# Nanobody design against an EfeO-type cupredoxin-like domain-containing protein

Target sequence: MTAAPATASPTVAVTDTPAPTETSAPVTETATPSPTNGGGQSVTIDLVAENVAFDTGTLTVPSGAEVTVSFDNRDSVPHNLAVYETVSADNPVFVGEIFSGPAQMTYTFTAPGEPGIYFFRCDVHPQQMTGDFIVE

Starting nanobody, numbered sequentially along the chain: QVQLVESGGGLVQAGGSLRLSCTASGRTDILDEMAWFRQAPGKEREFLATVDLDTDKTYYMDSVKGRFTISRDKGKNTVYLQMDSLKPEDTAVYYCTAYAYSDGLQEYWGQGTQVTVSS

Folding the sequences together gives this model.
Amino acid sequence: MTAAPATASPTVAVTDTPAPTETSAPVTETATPSPTNGGGQSVTIDLVAENVAFDTGTLTVPSGAEVTVSFDNRDSVPHNLAVYETVSADNPVFVGEIFSGPAQMTYTFTAPGEPGIYFFRCDVHPQQMTGDFIVE
Amino acid sequence: QVQLVESGGGLVQAGGSLRLSCTASGRTDILDEMAWFRQAPGKEREFLATVDLDTDKTYYMDSVKGRFTISRDKGKNTVYLQMDSLKPEDTAVYYCTAYAYSDGLQEYWGQGTQVTVSS
């Protein structure tokens, strides 16, 4: 299923981000450009944080899709999901609300339009809880 | 086994400062993170701040950022919570917690120390 666009809840300056200097892999599948499909794709992702770890190291969404993340924080410590253009975390795509568990949170945001490998993490535990946010 | 003992709680006037201490004993070499929570009467427990014991990186909730500072000694046995510009709404039992990640999440809690802020 495809990613759902985020509600613009965080008005972060994602578009002010310098391009990443490191491209370790080509974008997957060079698709024929299709600028007319914005807002037509939605994806729902179930994500779990437990033992200060995400249950996956990879999230994959279609470019420009509406993303809904059902985030289950099973720990007592706070977690969030945040998505950045690069591992430096200087250029946010989406920064979810930080909350303590056990509890659940639903995040919504629009995936980037440019295919590529982006970065997700927990902002509270950036060394332990990271992964690739793949936009196709 | 890890045991945590909080100290430094008490009564303080609004606008004042207080420094809480949490001393860990037992198998403290396994600890990866220590944190502070509080629980005011009739409210849910609230996370305040945490420190990574390997990197010394800290994180604060917005409600206390700028007023509270978590720090530790380099021995990993004691963490502190410096609380400045205290308000009556900071009245709560304050808990120290500690975490070890290497064999699943192991979570330890102290018994808590009372902080009361009077106007």

All structures and binding outcomes described here were predicted by computer rather than measured.

## 1. Y101I

Y101I was predicted to weaken binding to the target severely. In the starting design, Y101 in the binder's CDR3 packed against target V52 and Q128. With isoleucine there, the binder could not be placed reliably. A shorter, branched side chain probably could not replace the broad face of the aromatic ring, despite being hydrophobic.

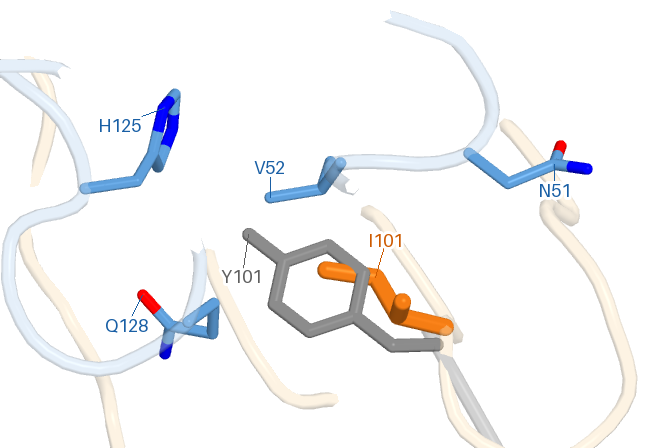
Y101I overlaid on the earlier pose, with the old side chain in gray, the new one in orange, and target N51, V52, H125 and Q128 in blue. Only one of the repeated predictions is pictured each time, with dashes for its possible hydrogen bonds; the text goes by what most predictions agree on, which may be fewer bonds.

## 2. Y101D

The Y101D variant's predicted binding fell far below that of the current lead, still the starting design. The tyrosine's packing on target V52 and Q128 again gave way to an uncertain pose. Aspartate is short and charged, so it seemed poorly suited to covering a nonpolar valine.

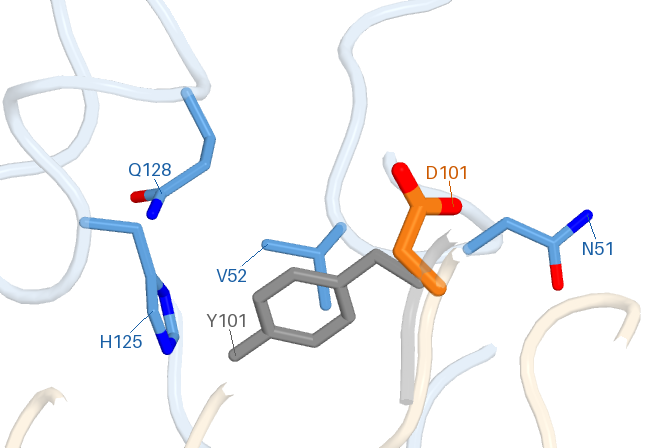
Y101D overlaid on the earlier pose, with target N51, V52, H125 and Q128.

## 3. Y101N

Y101N was evaluated for its predicted effect on binding, and the call was unfavorable. Asparagine resembles aspartate without the charge, and the setback was smaller, but it too gave no dependable pose. With hydrophobic, charged and neutral polar replacements all behind, the likeliest common cause was loss of the ring that lay against target V52 and Q128.

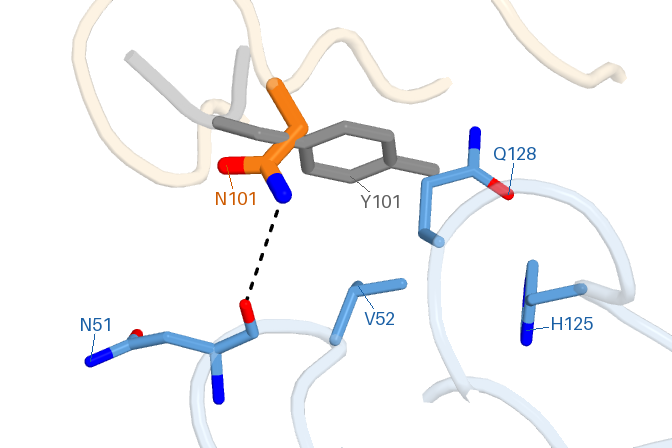
Y101N near target N51, V52, H125 and Q128.

## 4. D52E

Curator note — with D52E in place, the binder was expected to bind the target worse. Binder D52, in CDR2, had no consistent contact with the target, yet lengthening it by one methylene left the pose uncertain. The contacts did not explain this. The charge was unchanged, so length may have mattered.

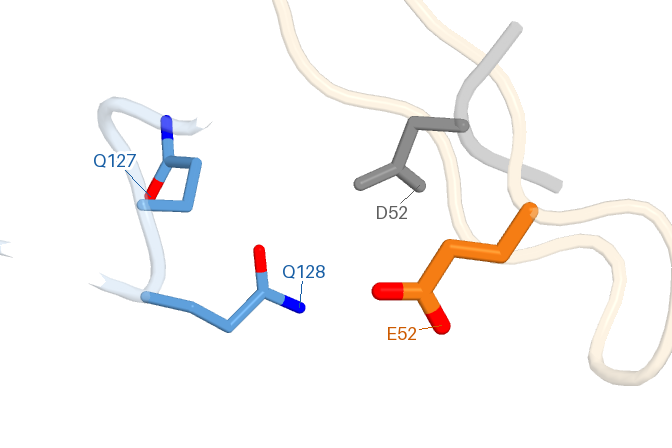
D52E near target Q127 and Q128.

## 5. Y99D

Y99D weakened predicted binding to the target. Y99, in the binder's CDR3, had packed against target V77, whereas aspartate only grazed it and the binder shifted. A carboxylate near a nonpolar side chain may have cost more in lost hydration than it returned. The starting design remained the current lead.

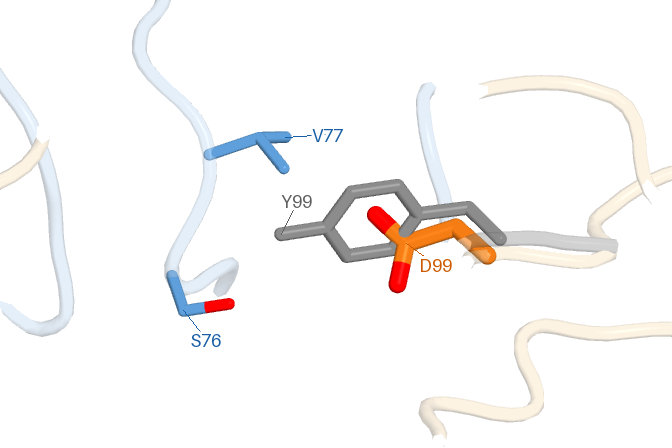
Y99D near target S76 and V77.

## 6. K57W

In predicted binding, the K57W variant outperformed the current lead by a wide margin. K57, in the binder's CDR2, had made no lasting contact. Tryptophan packed against target P126, and the pose adjusted. Proline rings stack well on aromatic faces, so the indole probably supplied an anchor that the flexible lysine had not. K57W was carried forward.

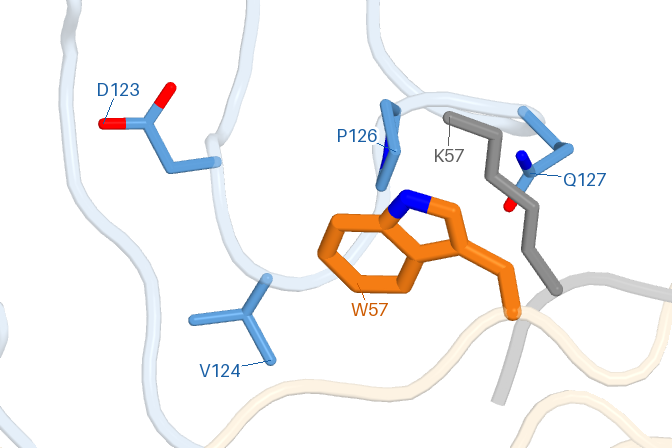
K57W near target D123, V124, P126 and Q127.

## 7. Y59R

Y59R was assessed next, and its predicted effect on binding was unfavorable. In the current lead, Y59 of the binder's CDR2 rested on target I98, D123 and V124. Arginine kept I98 and V124 in a shifted pose but lost D123, forming no salt bridge despite their opposite charges. A flexible, charged side chain was probably a poorer cover for the two hydrophobic residues.

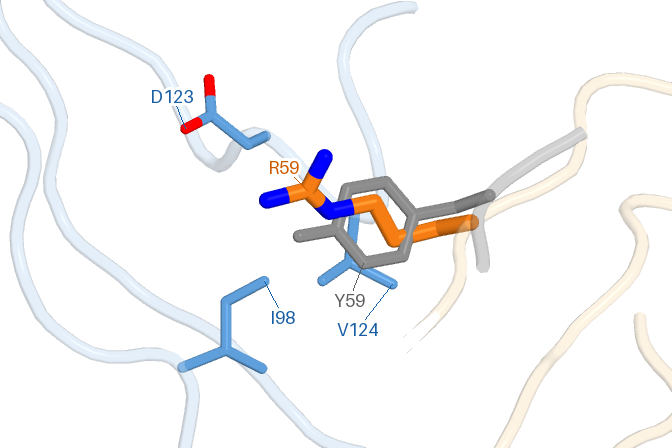
Y59R near target I98, D123 and V124.

## 8. E107V

Curator note — with E107V in place, the binder was predicted to bind the target better. E107, in the binder's CDR3, had formed a hydrogen bond to target S76, while valine only brushed S76 and V77. The pose moved, and binder Y101 gained a hydrogen bond to target Q128. The benefit may have come from this reseating, or from removing a charge at the edge of the interface. E107V joined K57W in the current lead.

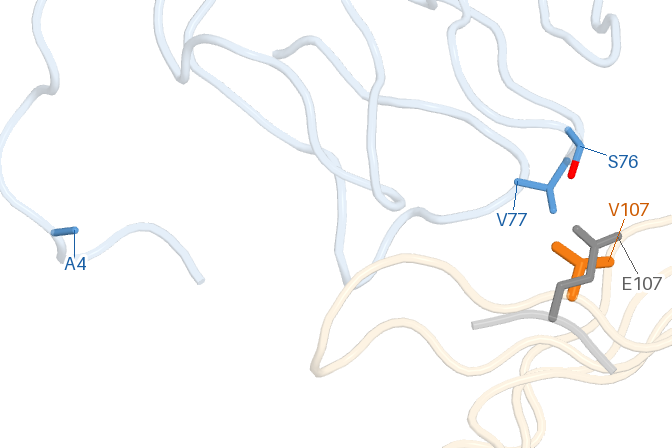
E107V with target A4, S76 and V77.

## 9. L105Q

L105Q sharply weakened modelled binding to the target. L105, in the binder's CDR3, had packed on target D75 and V77 and made a hydrogen bond through its backbone to target N51. Glutamine lay against N51 and D75 and hydrogen-bonded to D75, but lost both the backbone bond and V77.

As the pose shifted, binder F47 came off target V124, and binder Y101 lost its packing and hydrogen bond with target Q128. One new polar contact apparently could not offset so broad a disturbance.

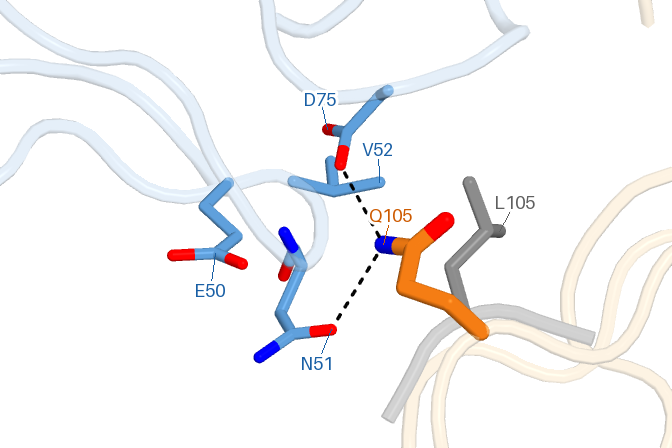
L105Q with target E50, N51, V52 and D75, the earlier binder overlaid on the new pose.

## 10. Y99S

The Y99S variant outperformed the current lead in predicted binding. Serine gave up nearly all of the tyrosine's packing on target V77. In the adjusted pose, binder L105 gained packing on target V52, while binder Y101 lost its hydrogen bond to target Q128.

A small, neutral residue may have let CDR3 settle more comfortably. Aspartate had also shortened this side chain yet fared worse, which pointed to its charge, although it was tried in an earlier background. Y99S was kept alongside K57W and E107V.

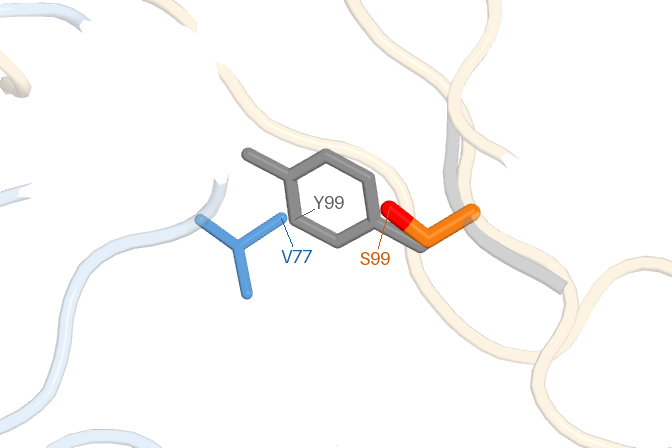
Y99S with target V77, the earlier binder overlaid on the new pose.

## 11. G104Q

G104Q was evaluated for its predicted effect on binding, and the call was neutral. G104, in the binder's CDR3, had only skimmed target N51, and glutamine did no more. The added side chain probably faced solvent. The current lead kept its glycine.

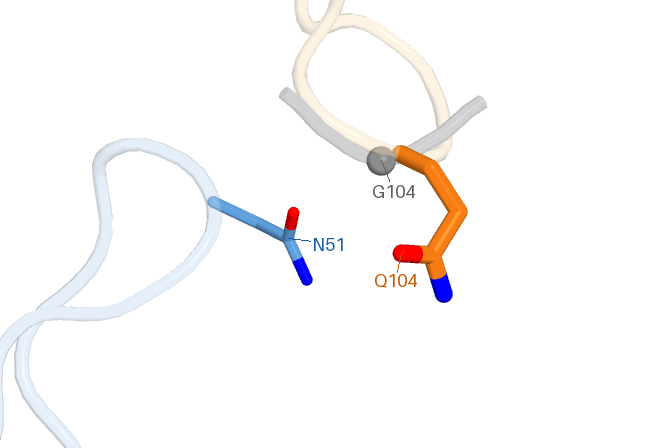
G104Q near target N51.

## 12. W57K

Curator note — with W57K in place, the binder was expected to bind the target worse. Restoring the original lysine removed the packing on target P126, left only a faint contact with target Q127 and shifted the pose. This reversal suggested that the tryptophan still mattered after the two CDR3 mutations, and it was retained.

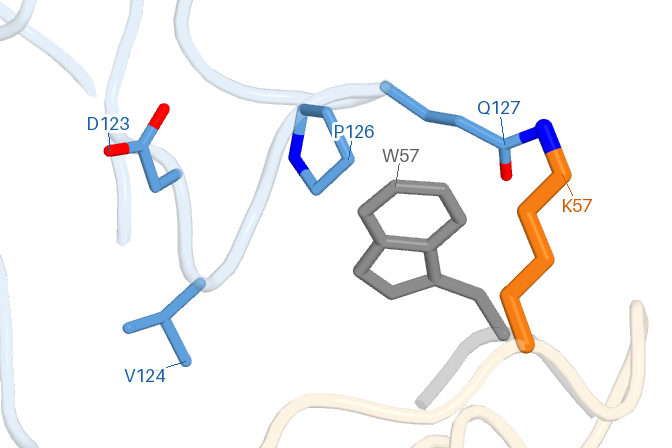
W57K near target D123, V124, P126 and Q127.

## 13. L105T

L105T was predicted to weaken binding to the target. Leucine by now packed on target V52, D75 and V77, besides making its backbone hydrogen bond to target N51. Threonine kept D75 and V77 and added a hydrogen bond to D75, but lost V52 and the backbone bond.

In the shifted pose, the backbone of binder G104 bonded to N51 instead, and binder F37 met target P78. These gains apparently did not make up for the leucine's reach and fit.

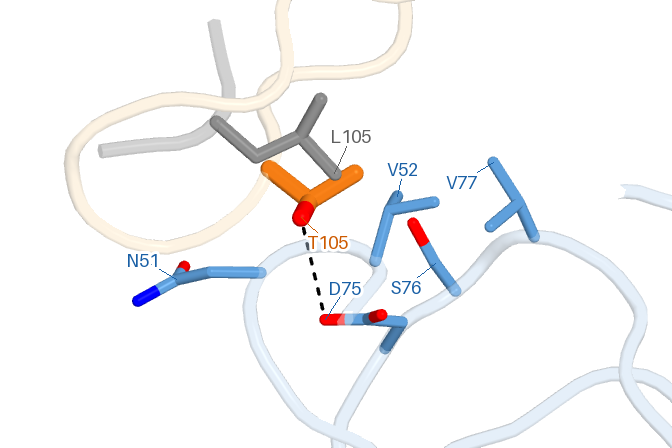
L105T near target N51, V52, D75, S76 and V77.

## 14. V107P

The V107P variant's modelled binding underperformed the current lead by a large margin. Proline packed on target S76, which valine had scarcely reached, and binder Q106 gained a hydrogen bond to the same serine. However, the pose changed, and binder L105 lost its backbone bond to target N51 and its packing on target V77. Proline restricts the backbone, and it probably bent CDR3 away from the shape that seated the leucine.

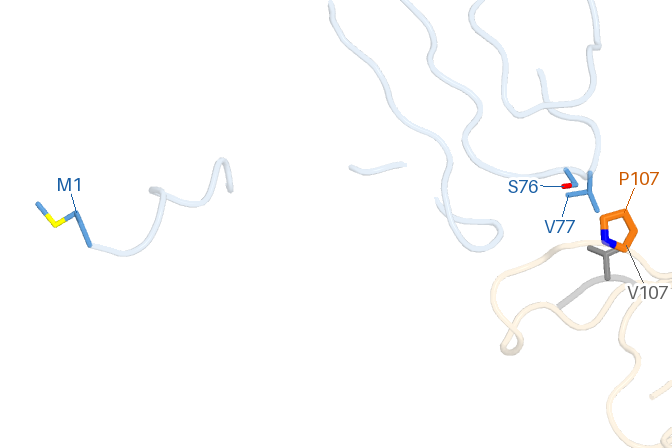
V107P with target M1, S76 and V77.

## 15. L105F

L105F was examined for its effect on binding, and the prediction was unfavorable. Phenylalanine kept the leucine's packing partners, target V52, D75 and V77, and also lay against target N51, while binder W57 picked up target V124. Yet the pose shifted and the backbone hydrogen bond to N51 disappeared. Hydrophobicity alone seemed insufficient, with the larger ring perhaps holding the backbone out of position.

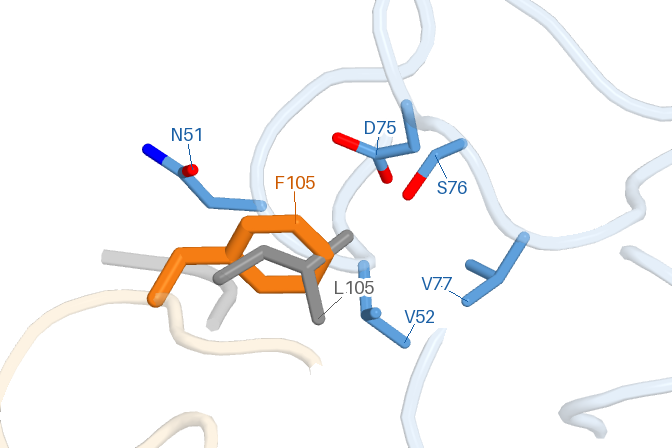
L105F near target N51, V52, D75, S76 and V77.

## 16. G104N

Curator note — with G104N in place, the binder was expected to bind the target about as well as before. The pose moved, but asparagine, like glycine and glutamine, made only glancing contact with target N51. The position appeared to tolerate a polar side chain without benefiting from it, and the mutation was not kept.

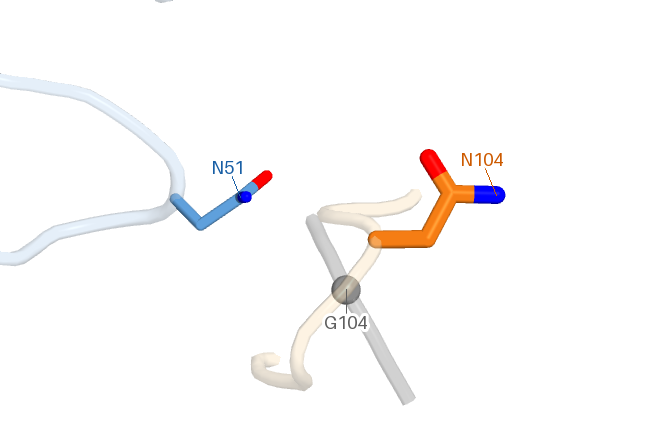
G104N with target N51, the earlier binder overlaid on the new pose.

## 17. L105Y

L105Y weakened computed binding to the target. Tyrosine packed on target N51 and D75 and formed hydrogen bonds to target S76, including its backbone. The pose shifted, at the cost of the leucine's packing on target V52 and V77 and the backbone bond to N51. All four replacements at this position lost that bond, suggesting that leucine's shape let it fill the site while keeping the backbone aligned.

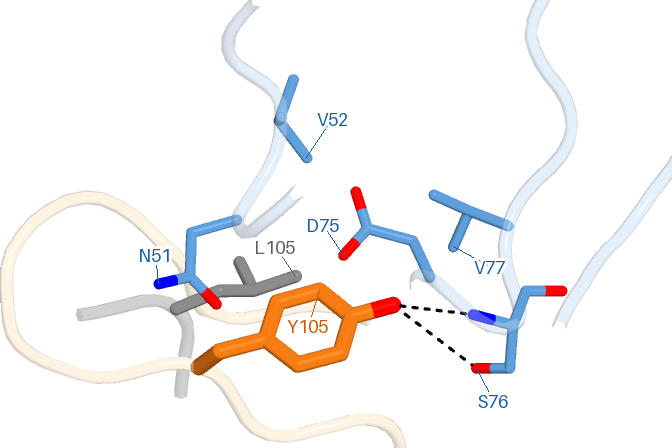
L105Y near target N51, V52, D75, S76 and V77.

## 18. Y59L

The Y59L variant's predicted binding roughly paralleled that of the current lead. Of the tyrosine's partners, target I98, D123 and V124, leucine kept only V124. As the pose adjusted, binder W57 also packed on V124, and binder D52 lost a hydrogen bond to target Q128 that the current lead had formed. The extra hydrophobic packing may have balanced the losses. Taken with Y59R, this suggested that avoiding a positive charge mattered more here than keeping the ring. Tyrosine was retained.

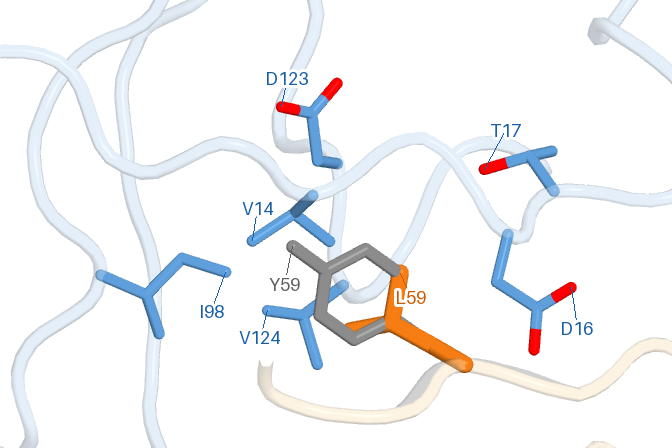
Y59L with target V14, D16, T17, I98, D123 and V124, the earlier binder overlaid on the new pose.

## Final design

The best design carried K57W+Y99S+E107V. It was predicted to bind far better than the starting nanobody, and its interface was modelled with confidence.

Final sequence: QVQLVESGGGLVQAGGSLRLSCTASGRTDILDEMAWFRQAPGKEREFLATVDLDTDWTYYMDSVKGRFTISRDKGKNTVYLQMDSLKPEDTAVYYCTASAYSDGLQVYWGQGTQVTVSS

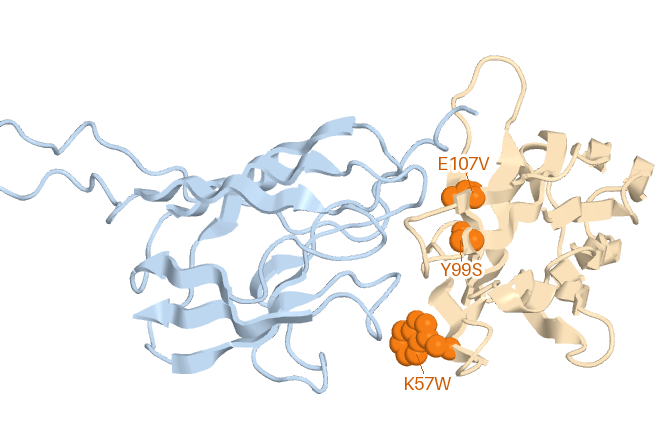
The whole final complex, with the target in pale blue, the binder in pale orange and the side chains that differ from the start as orange spheres.

## What the predictions favored for this target

The site was made of target loops, and the predictions favored hydrophobic and aromatic side chains that fitted them closely. In the binder's CDR3, position 101 called for tyrosine against target V52 and Q128. Position 105 called for leucine on target V52, D75 and V77, with its backbone bonded to target N51. In CDR2, tryptophan at 57 on target P126 gave the largest predicted gain, and position 59 accepted tyrosine or leucine over target V124.

Binder E33 in CDR1 hydrogen-bonded to target H125, and binder D52 to target Q128. From the binder's framework, F47 packed on target P78 and V124, and M61 on target I98. Of these four, only D52 was varied, and it fared better than glutamate.

At the margins, the predictions favored small, uncharged binder residues, serine at 99 and valine at 107, while position 104 was indifferent to the amides tried. They disfavored aspartate at 99, lysine at 57, arginine at 59, proline at 107, smaller side chains at 101, and polar or aromatic replacements at 105. New contacts did not improve predicted binding when they came at the expense of the backbone bond between binder position 105 and target N51.